Designing a minibinder against a multi-ubiquitin domain-containing protein

The target is a multi-ubiquitin domain-containing protein from Micrococcales, possibly just one domain of it.

Target sequence: MSAEASKKPDNPSTYEIVVNGQLKEVPAATVTYASVGAIAFPEHAGNGDITFVITYRKAHEPKEGSLTEGGTVEVKHRGTVFNVTFTRRS

The site is made of strands and adjoining loops. It offers hydrophobic side chains (Val18, Leu23, Phe41, Val81, Phe86), a polar turn at Asn20 and Gly21, and basic residues (Arg57, Lys58, Lys76, Arg88).

The binder has 89 residues and starts as: MKKKIKYYLTITYFPDEDDEDDDKNKVIFQVYYVRDGYAEMELSLEIDAKFKDNPLPPKAIEKKNKKSKIIELTKKEFEEIIKLLKKLQ

Folding the sequences together gives this model.
Amino acid sequence: MSAEASKKPDNPSTYEIVVNGQLKEVPAATVTYASVGAIAFPEHAGNGDITFVITYRKAHEPKEGSLTEGGTVEVKHRGTVFNVTFTRRS
Amino acid sequence: MKKKIKYYLTITYFPDEDDEDDDKNKVIFQVYYVRDGYAEMELSLEIDAKFKDNPLPPKAIEKKNKKSKIIELTKKEFEEIIKLLKKLQ
Repeated sequence: MSAEASKKPDNPSTYEIVVNGQLKEVPAATVTYASVGAIAFPEHAGNGDITFVITYRKAHEPKEGSLTEGGTVEVKHRGTVFNVTFTRRS
Repeated sequence: MKKKIKYYLTITYFPDEDDEDDDKNKVIFQVYYVRDGYAEMELSLEIDAKFKDNPLPPKAIEKKNKKSKIIELTKKEFEEIIKLLKKLQ
């Protein structure tokens, strides 16, 4: 039984973002606060003593702003930029 | 218990989205520091890479599979790089 050629994507769609000046790839356009924080500072991923401060630009509407806990950003296929800093909770 | 501060310069060549105008190739310089419990971005600067007279040639972006570079700096280098890059703002 030959099916119509099952065309496997040889080039899976990924999104190229910039996090603290480093080019990163993510598999979906929706990125979360936790995922961006972990990309920028993997040593602080999941650390409840750390609060990330995340700003972004060149995204889809809204084109720029802050990414807060529980929030998401819709990134372009290329060119969305994140600035990530952090502070320790008291 | 000595607080240690690490300083970084990152350099990224990034393409913008495919269907835009003629400024889609940019170089980003970001200069930041990290210490235990705190990180701060001191400078984030974009320069158009399409101009032949780019004052900071992106030699660090030469790798075919990598479009970014992170460089750890001494404190003195951090201060000097900020001064130089601020002239480009």

All structures and binding effects here are model predictions, not experimental findings. Each step mutates the running best, initially the starting design, and is compared with it.

Problem: What follows from G37L+E46D, in a binder loop and strand 3?

Solution: The modelled interface deteriorates. Originally, Gly37 shares a backbone hydrogen bond with target Arg88, and Glu46 forms salt bridges with target Arg57 and Lys58. The variant has no reliable pose, but the shorter aspartate may struggle to reach those charges. The starting design stays.

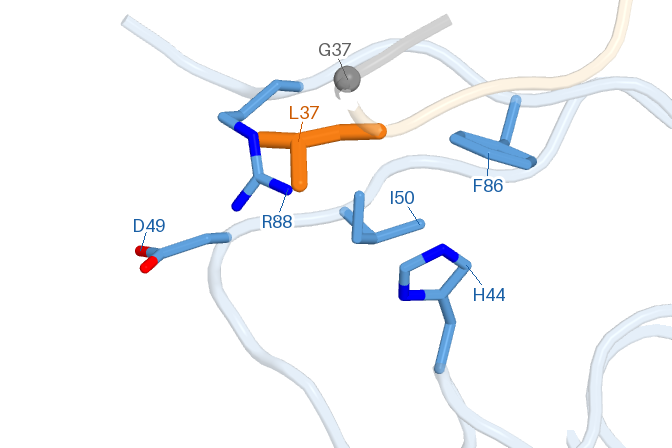
G37L, overlaid on the earlier pose near target Phe86 and Arg88, with the old side chain gray, the new one orange and target residues blue. The close-ups each come from a single predicted structure, whose polar contacts are dashed; the description keeps to bonds found in a majority of the models.

Problem: How does I11M, in strand 1, fare alongside E46D?

Solution: The variant is predicted to bind worse and is dropped. Ile11 only grazes target Gly21, and the new contacts are uncertain. Two losses sharing E46D cast suspicion on shortening that acid, without isolating it.

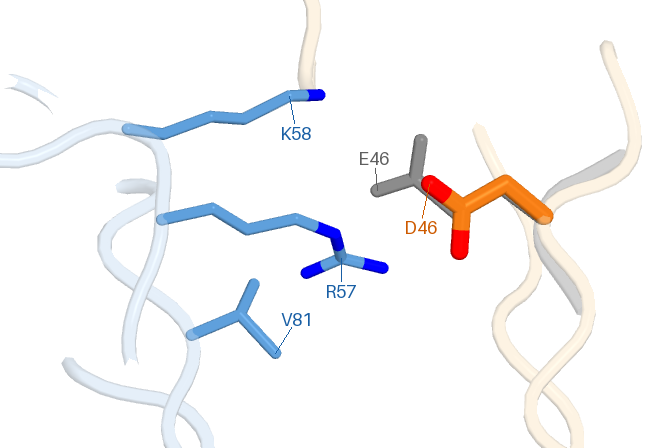
E46D, overlaid on the earlier pose near target Arg57 and Lys58.

Problem: What does T12E+A39L do in strands 1 and 3?

Solution: It brings a large predicted loss and is discarded. Thr12 lies against target Val18 and Leu23 and hydrogen-bonds to the Gly21 backbone. Ala39 meets target Phe41 and Phe86, pairing backbones with the latter. No clear pose emerges; a charge beside hydrophobic groups or extra bulk at paired strands could be responsible.

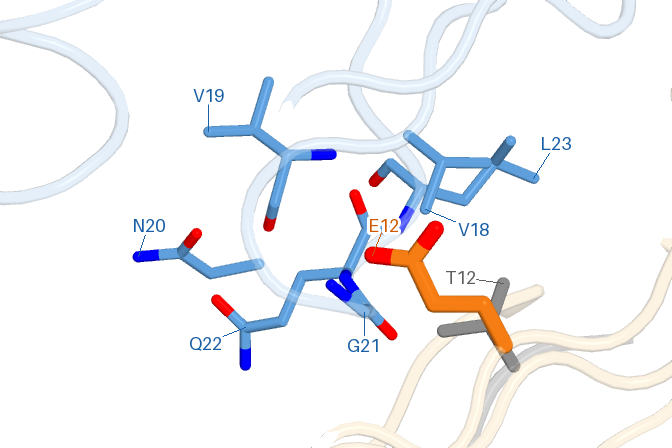
T12E, overlaid on the earlier pose near target Val18, Gly21 and Leu23.

Problem: What happens with two leucines in strand 2, Q30L+V34L?

Solution: Affinity is expected to fall sharply, so neither is kept. Gln30 hydrogen-bonds to target Gly21 and Asn83, which a leucine side chain cannot do. Val34 rests on target Phe41 and Phe86, where leucine might crowd. The variant's placement is too uncertain to confirm either idea.

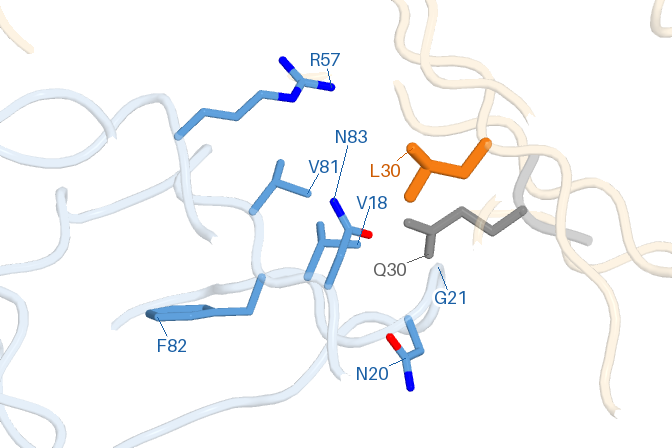
Q30L near target Asn20, Gly21 and Asn83.

Problem: What comes of shortening two side chains with Q30N+E42D?

Solution: The modelled interface improves, giving a new running best. Asn30 only brushes target Asn20, Gly21 and Asn83, and binder position 42 has no steady contact before or after. Elsewhere, binder Asp23 gains a salt bridge to target Lys58, binder Lys26 no longer sits near that like charge, and binder Ala39 reaches target Thr85. These indirect changes may explain the gain.

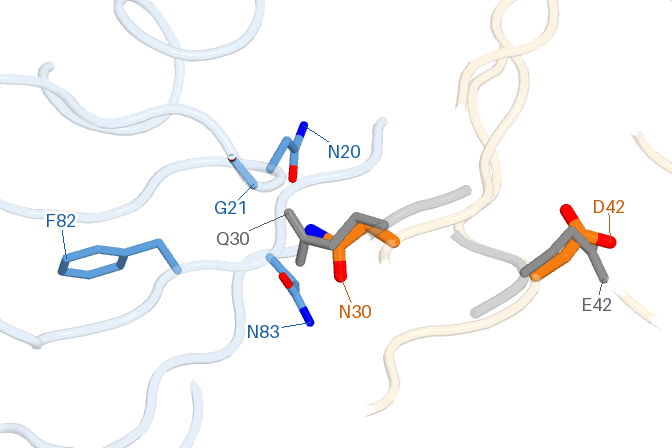
Q30N and E42D with target Asn20, Gly21 and Asn83.

Problem: How does T10S+S44E, in strands 1 and 3, compare?

Solution: It is predicted to destabilize the complex greatly and is set aside. In the running best, Thr10 touches target Gly21 and Ser44 hydrogen-bonds to target Asn83. Glutamate may be too long for that bond, though the variant cannot be placed reliably.

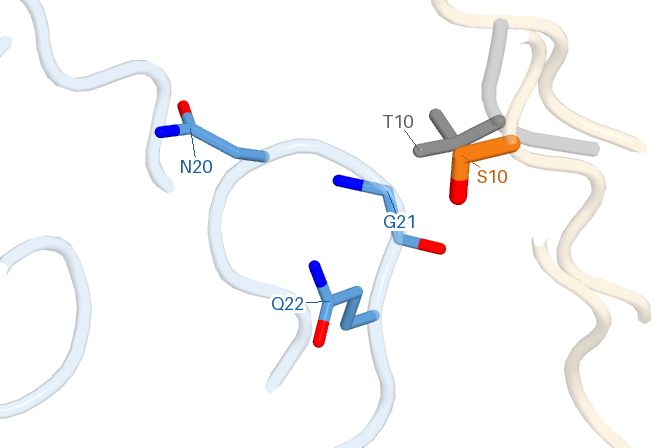
T10S near target Asn20, Gly21 and Gln22.

Problem: What if T10S is paired with I28Y in strand 2?

Solution: This pair is predicted to bind much worse and is not retained. Ile28 sits against target Val81, where a bulky tyrosine might not fit. Without a dependable pose, that remains an inference.

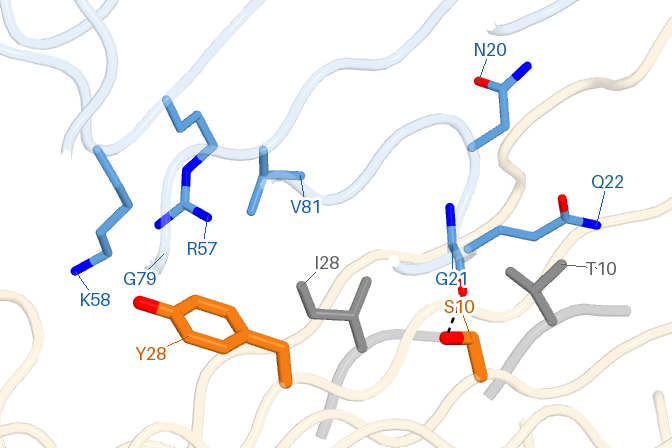
I28Y and T10S with target Gly21, Arg57 and Val81.

Problem: And if T10S accompanies Y38S in strand 3?

Solution: A large predicted loss leaves the running best unchanged. Tyr38 lies on target Thr87, and serine offers far less surface. The new pose is unresolved, and since T10S always has a partner, its own effect is unknown.

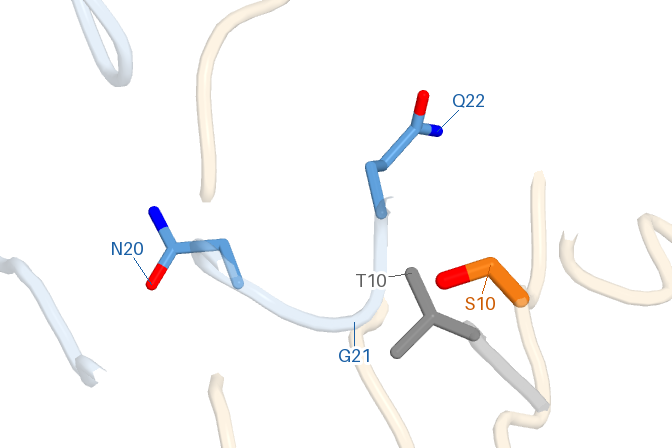
T10S beside target Asn20, Gly21 and Gln22.

Problem: What is the effect of two loop aspartates, G37D+N65D?

Solution: They are expected to enhance affinity greatly, and both carry forward. Asp37 keeps glycine's backbone hydrogen bond to target Arg88, while binder position 65 still has no steady contact. Binder Asp36 loses its salt bridge to Arg88, and binder Met41 its contact with target Asn20. Added negative charge may suit this basic site, but the contacts do not explain the gain.

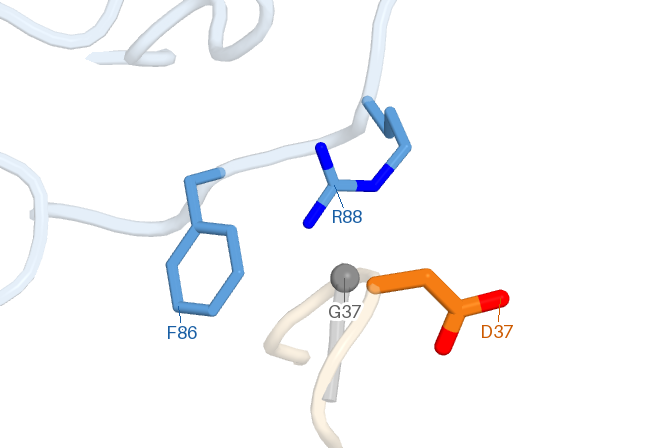
G37D near target Phe86 and Arg88.

Problem: How does D36E+I70V, in a loop and strand 4, turn out?

Solution: The modelled interface deteriorates markedly, and the pair is dropped. Asp36 skims target His44, Phe86 and Arg88; Glu36 skims only the first two. Val70 meets target Gln22 just as isoleucine does. Such small differences leave the loss unexplained.

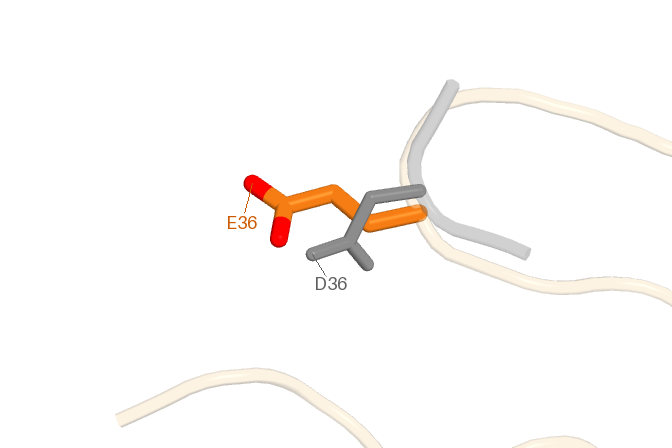
D36E, with no target residue close enough to be drawn.

Problem: What results from exchanging acids in a loop and strand 3, D23E+E40D?

Solution: Much weaker binding is predicted, so the running best stands. Glu23 preserves aspartate's packing and salt bridge with target Lys58, and either acid at binder position 40 barely reaches target Thr85. The contacts reveal no cause.

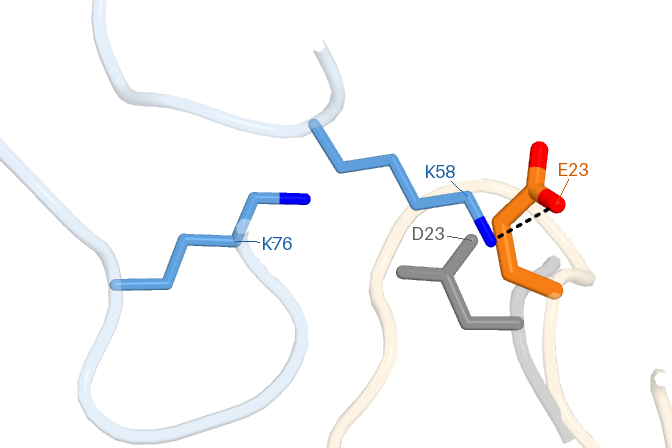
D23E near target Lys58 and Lys76.

Problem: What does D36E+E46R do?

Solution: It is predicted to destabilize the complex strongly and is discarded. Glu36 keeps aspartate's faint contacts. Arg46, however, replaces salt bridges to target Arg57 and Lys58 with a positive charge pressed against Arg57. Binder Asp23 gains a bridge to Arg57, while binder Phe14 leaves target Gly79. Repulsion plausibly contributes, although D36E also appears in an earlier loss.

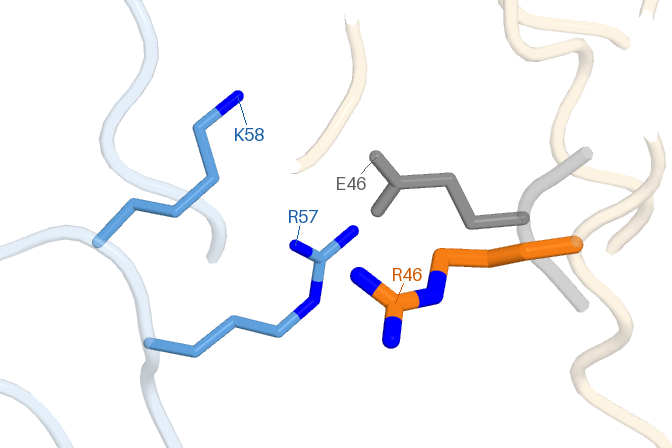
E46R near target Arg57 and Lys58.

Problem: How do two valines, T10V+I28V, perform?

Solution: They are expected to reduce affinity considerably, and neither stays. Valine removes the hydroxyl of Thr10 beside target Gly21 and shortens Ile28 against target Val81. Either could matter, as no trustworthy pose is available.

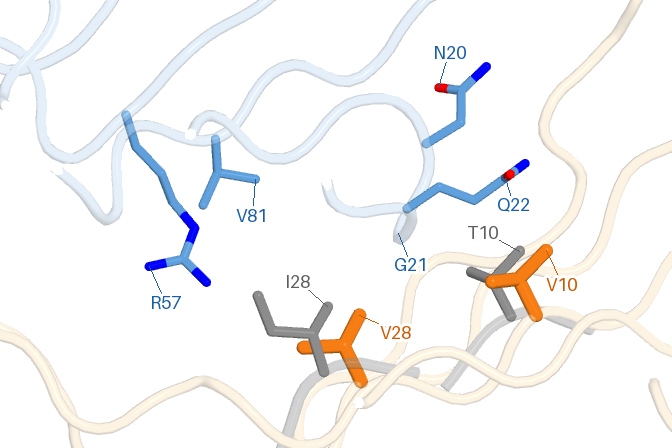
T10V and I28V with target Asn20, Gly21 and Val81.

Problem: What follows from D23Y+E46K?

Solution: The variant is predicted to bind far worse and is abandoned. Asp23 and Glu46 both form salt bridges to target Lys58, and Glu46 also to Arg57. The new arrangement is uncertain, but removing both acids and adding lysine probably suits this positive patch poorly.

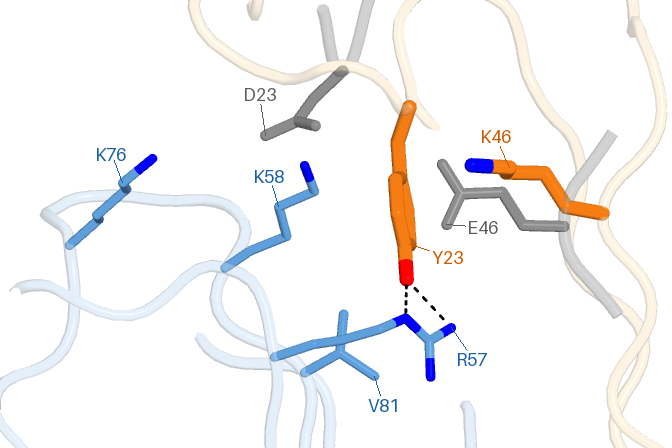
D23Y and E46K with target Arg57, Lys58 and Lys76.

Problem: What happens in strand 1 with T10S+P15K?

Solution: A predicted gain makes this the running best. Ser10 keeps threonine's contact with target Gly21 and adds hydrogen bonds to Gln22 and the Asn20 and Gly21 backbones. Pro15 only grazes target Glu16 and Arg78, whereas Lys15 forms a backbone hydrogen bond with target Gly79, perhaps because it has the amide hydrogen proline lacks. Binder Asp16 gains salt bridges to target Lys58 and Lys76, while binder Asp23 releases Lys58 and binder Thr12 leaves target Val18. Neither mutation earns sole credit, but serine is evidently acceptable in this setting.

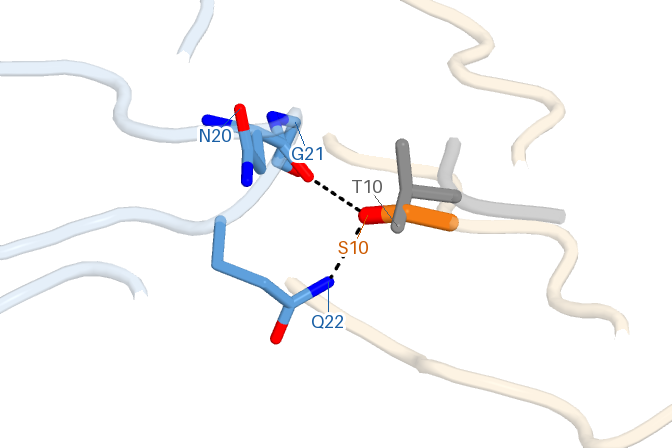
T10S with target Asn20, Gly21 and Gln22.

Problem: How does D37E+Y38S fare?

Solution: The modelled interface deteriorates severely, so it is not adopted. Asp37 lies against target Arg88 and shares a backbone hydrogen bond with it; Glu37 makes only glancing contacts. Ser38 gives up tyrosine's contact with target Thr87. Binder Ser10 loses its hydrogen bonds to target Gly21 and Gln22, and binder Lys26 approaches target Lys58 again. Despite new contacts from binder Ile28 and Asn30, the interface appears to shift unfavorably.

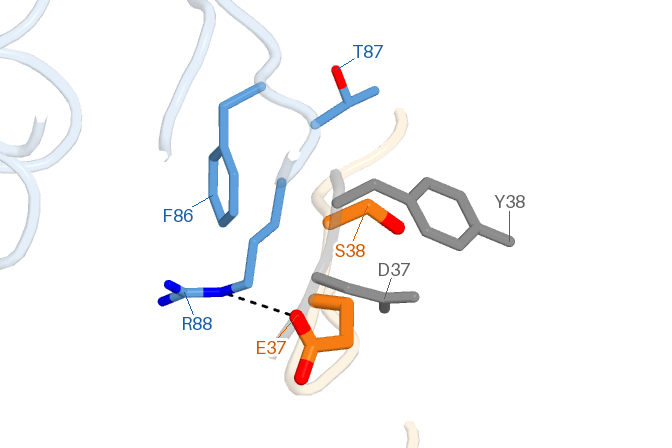
D37E and Y38S with target Phe86, Thr87 and Arg88.

Problem: What about D37E+E40Q?

Solution: It gives a large predicted loss and is dropped. Glu37 gains a salt bridge to target Arg88 but lacks aspartate's backbone bond, while Gln40, like glutamate, hardly reaches target Thr85. The same Ser10 bonds disappear and the Lys26 repulsion returns. Both D37E variants suggest that the backbone bond matters, and here a salt bridge does not appear to compensate.

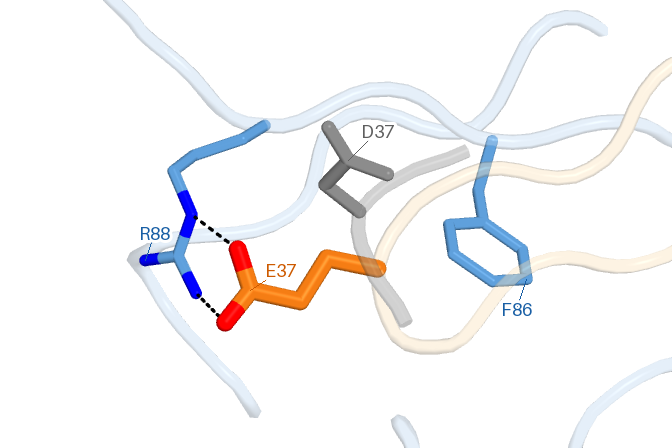
D37E near target Phe86 and Arg88.

The best design overall carries T10S+P15K+Q30N+G37D+E42D+N65D. It is predicted to bind far better than the start, with a confidently modelled interface.

Final sequence: MKKKIKYYLSITYFKDEDDEDDDKNKVIFNVYYVRDDYAEMDLSLEIDAKFKDNPLPPKAIEKKDKKSKIIELTKKEFEEIIKLLKKLQ

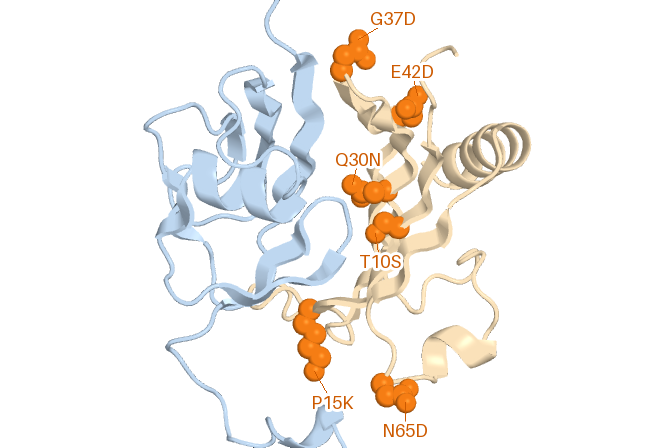
The final complex, with the target pale blue, the binder pale orange and side chains that differ from the start as orange spheres.

The predictions favor a binder that hydrogen-bonds to the target's backbone: Lys15 with target Gly79, Asp37 with Arg88, and Ala39 with Phe86. Compact polar side chains suit the neighboring turn and strand, with binder Ser10 and Thr12 bonding to target Gly21, and binder Asn30 and Ser44 to target Asn83. Nonpolar surface comes from binder Phe14 and Ile28 on target Val18, Val34 and Ala39 on target Phe86, and Tyr38 on target Thr87. Acids suit the basic patch: binder Glu46 pairs with target Arg57 and Lys58, binder Asp16 with Lys58 and Lys76, and binder Asp18 with Lys76.

The predictions disfavor shortening Glu46 or reversing its charge, lengthening Asp36 or Asp37, resizing Ile28, trimming Tyr38, and adding bulk at binder positions 12, 34, 39 or 44. Because every step combines two mutations, these preferences for individual positions remain inferences.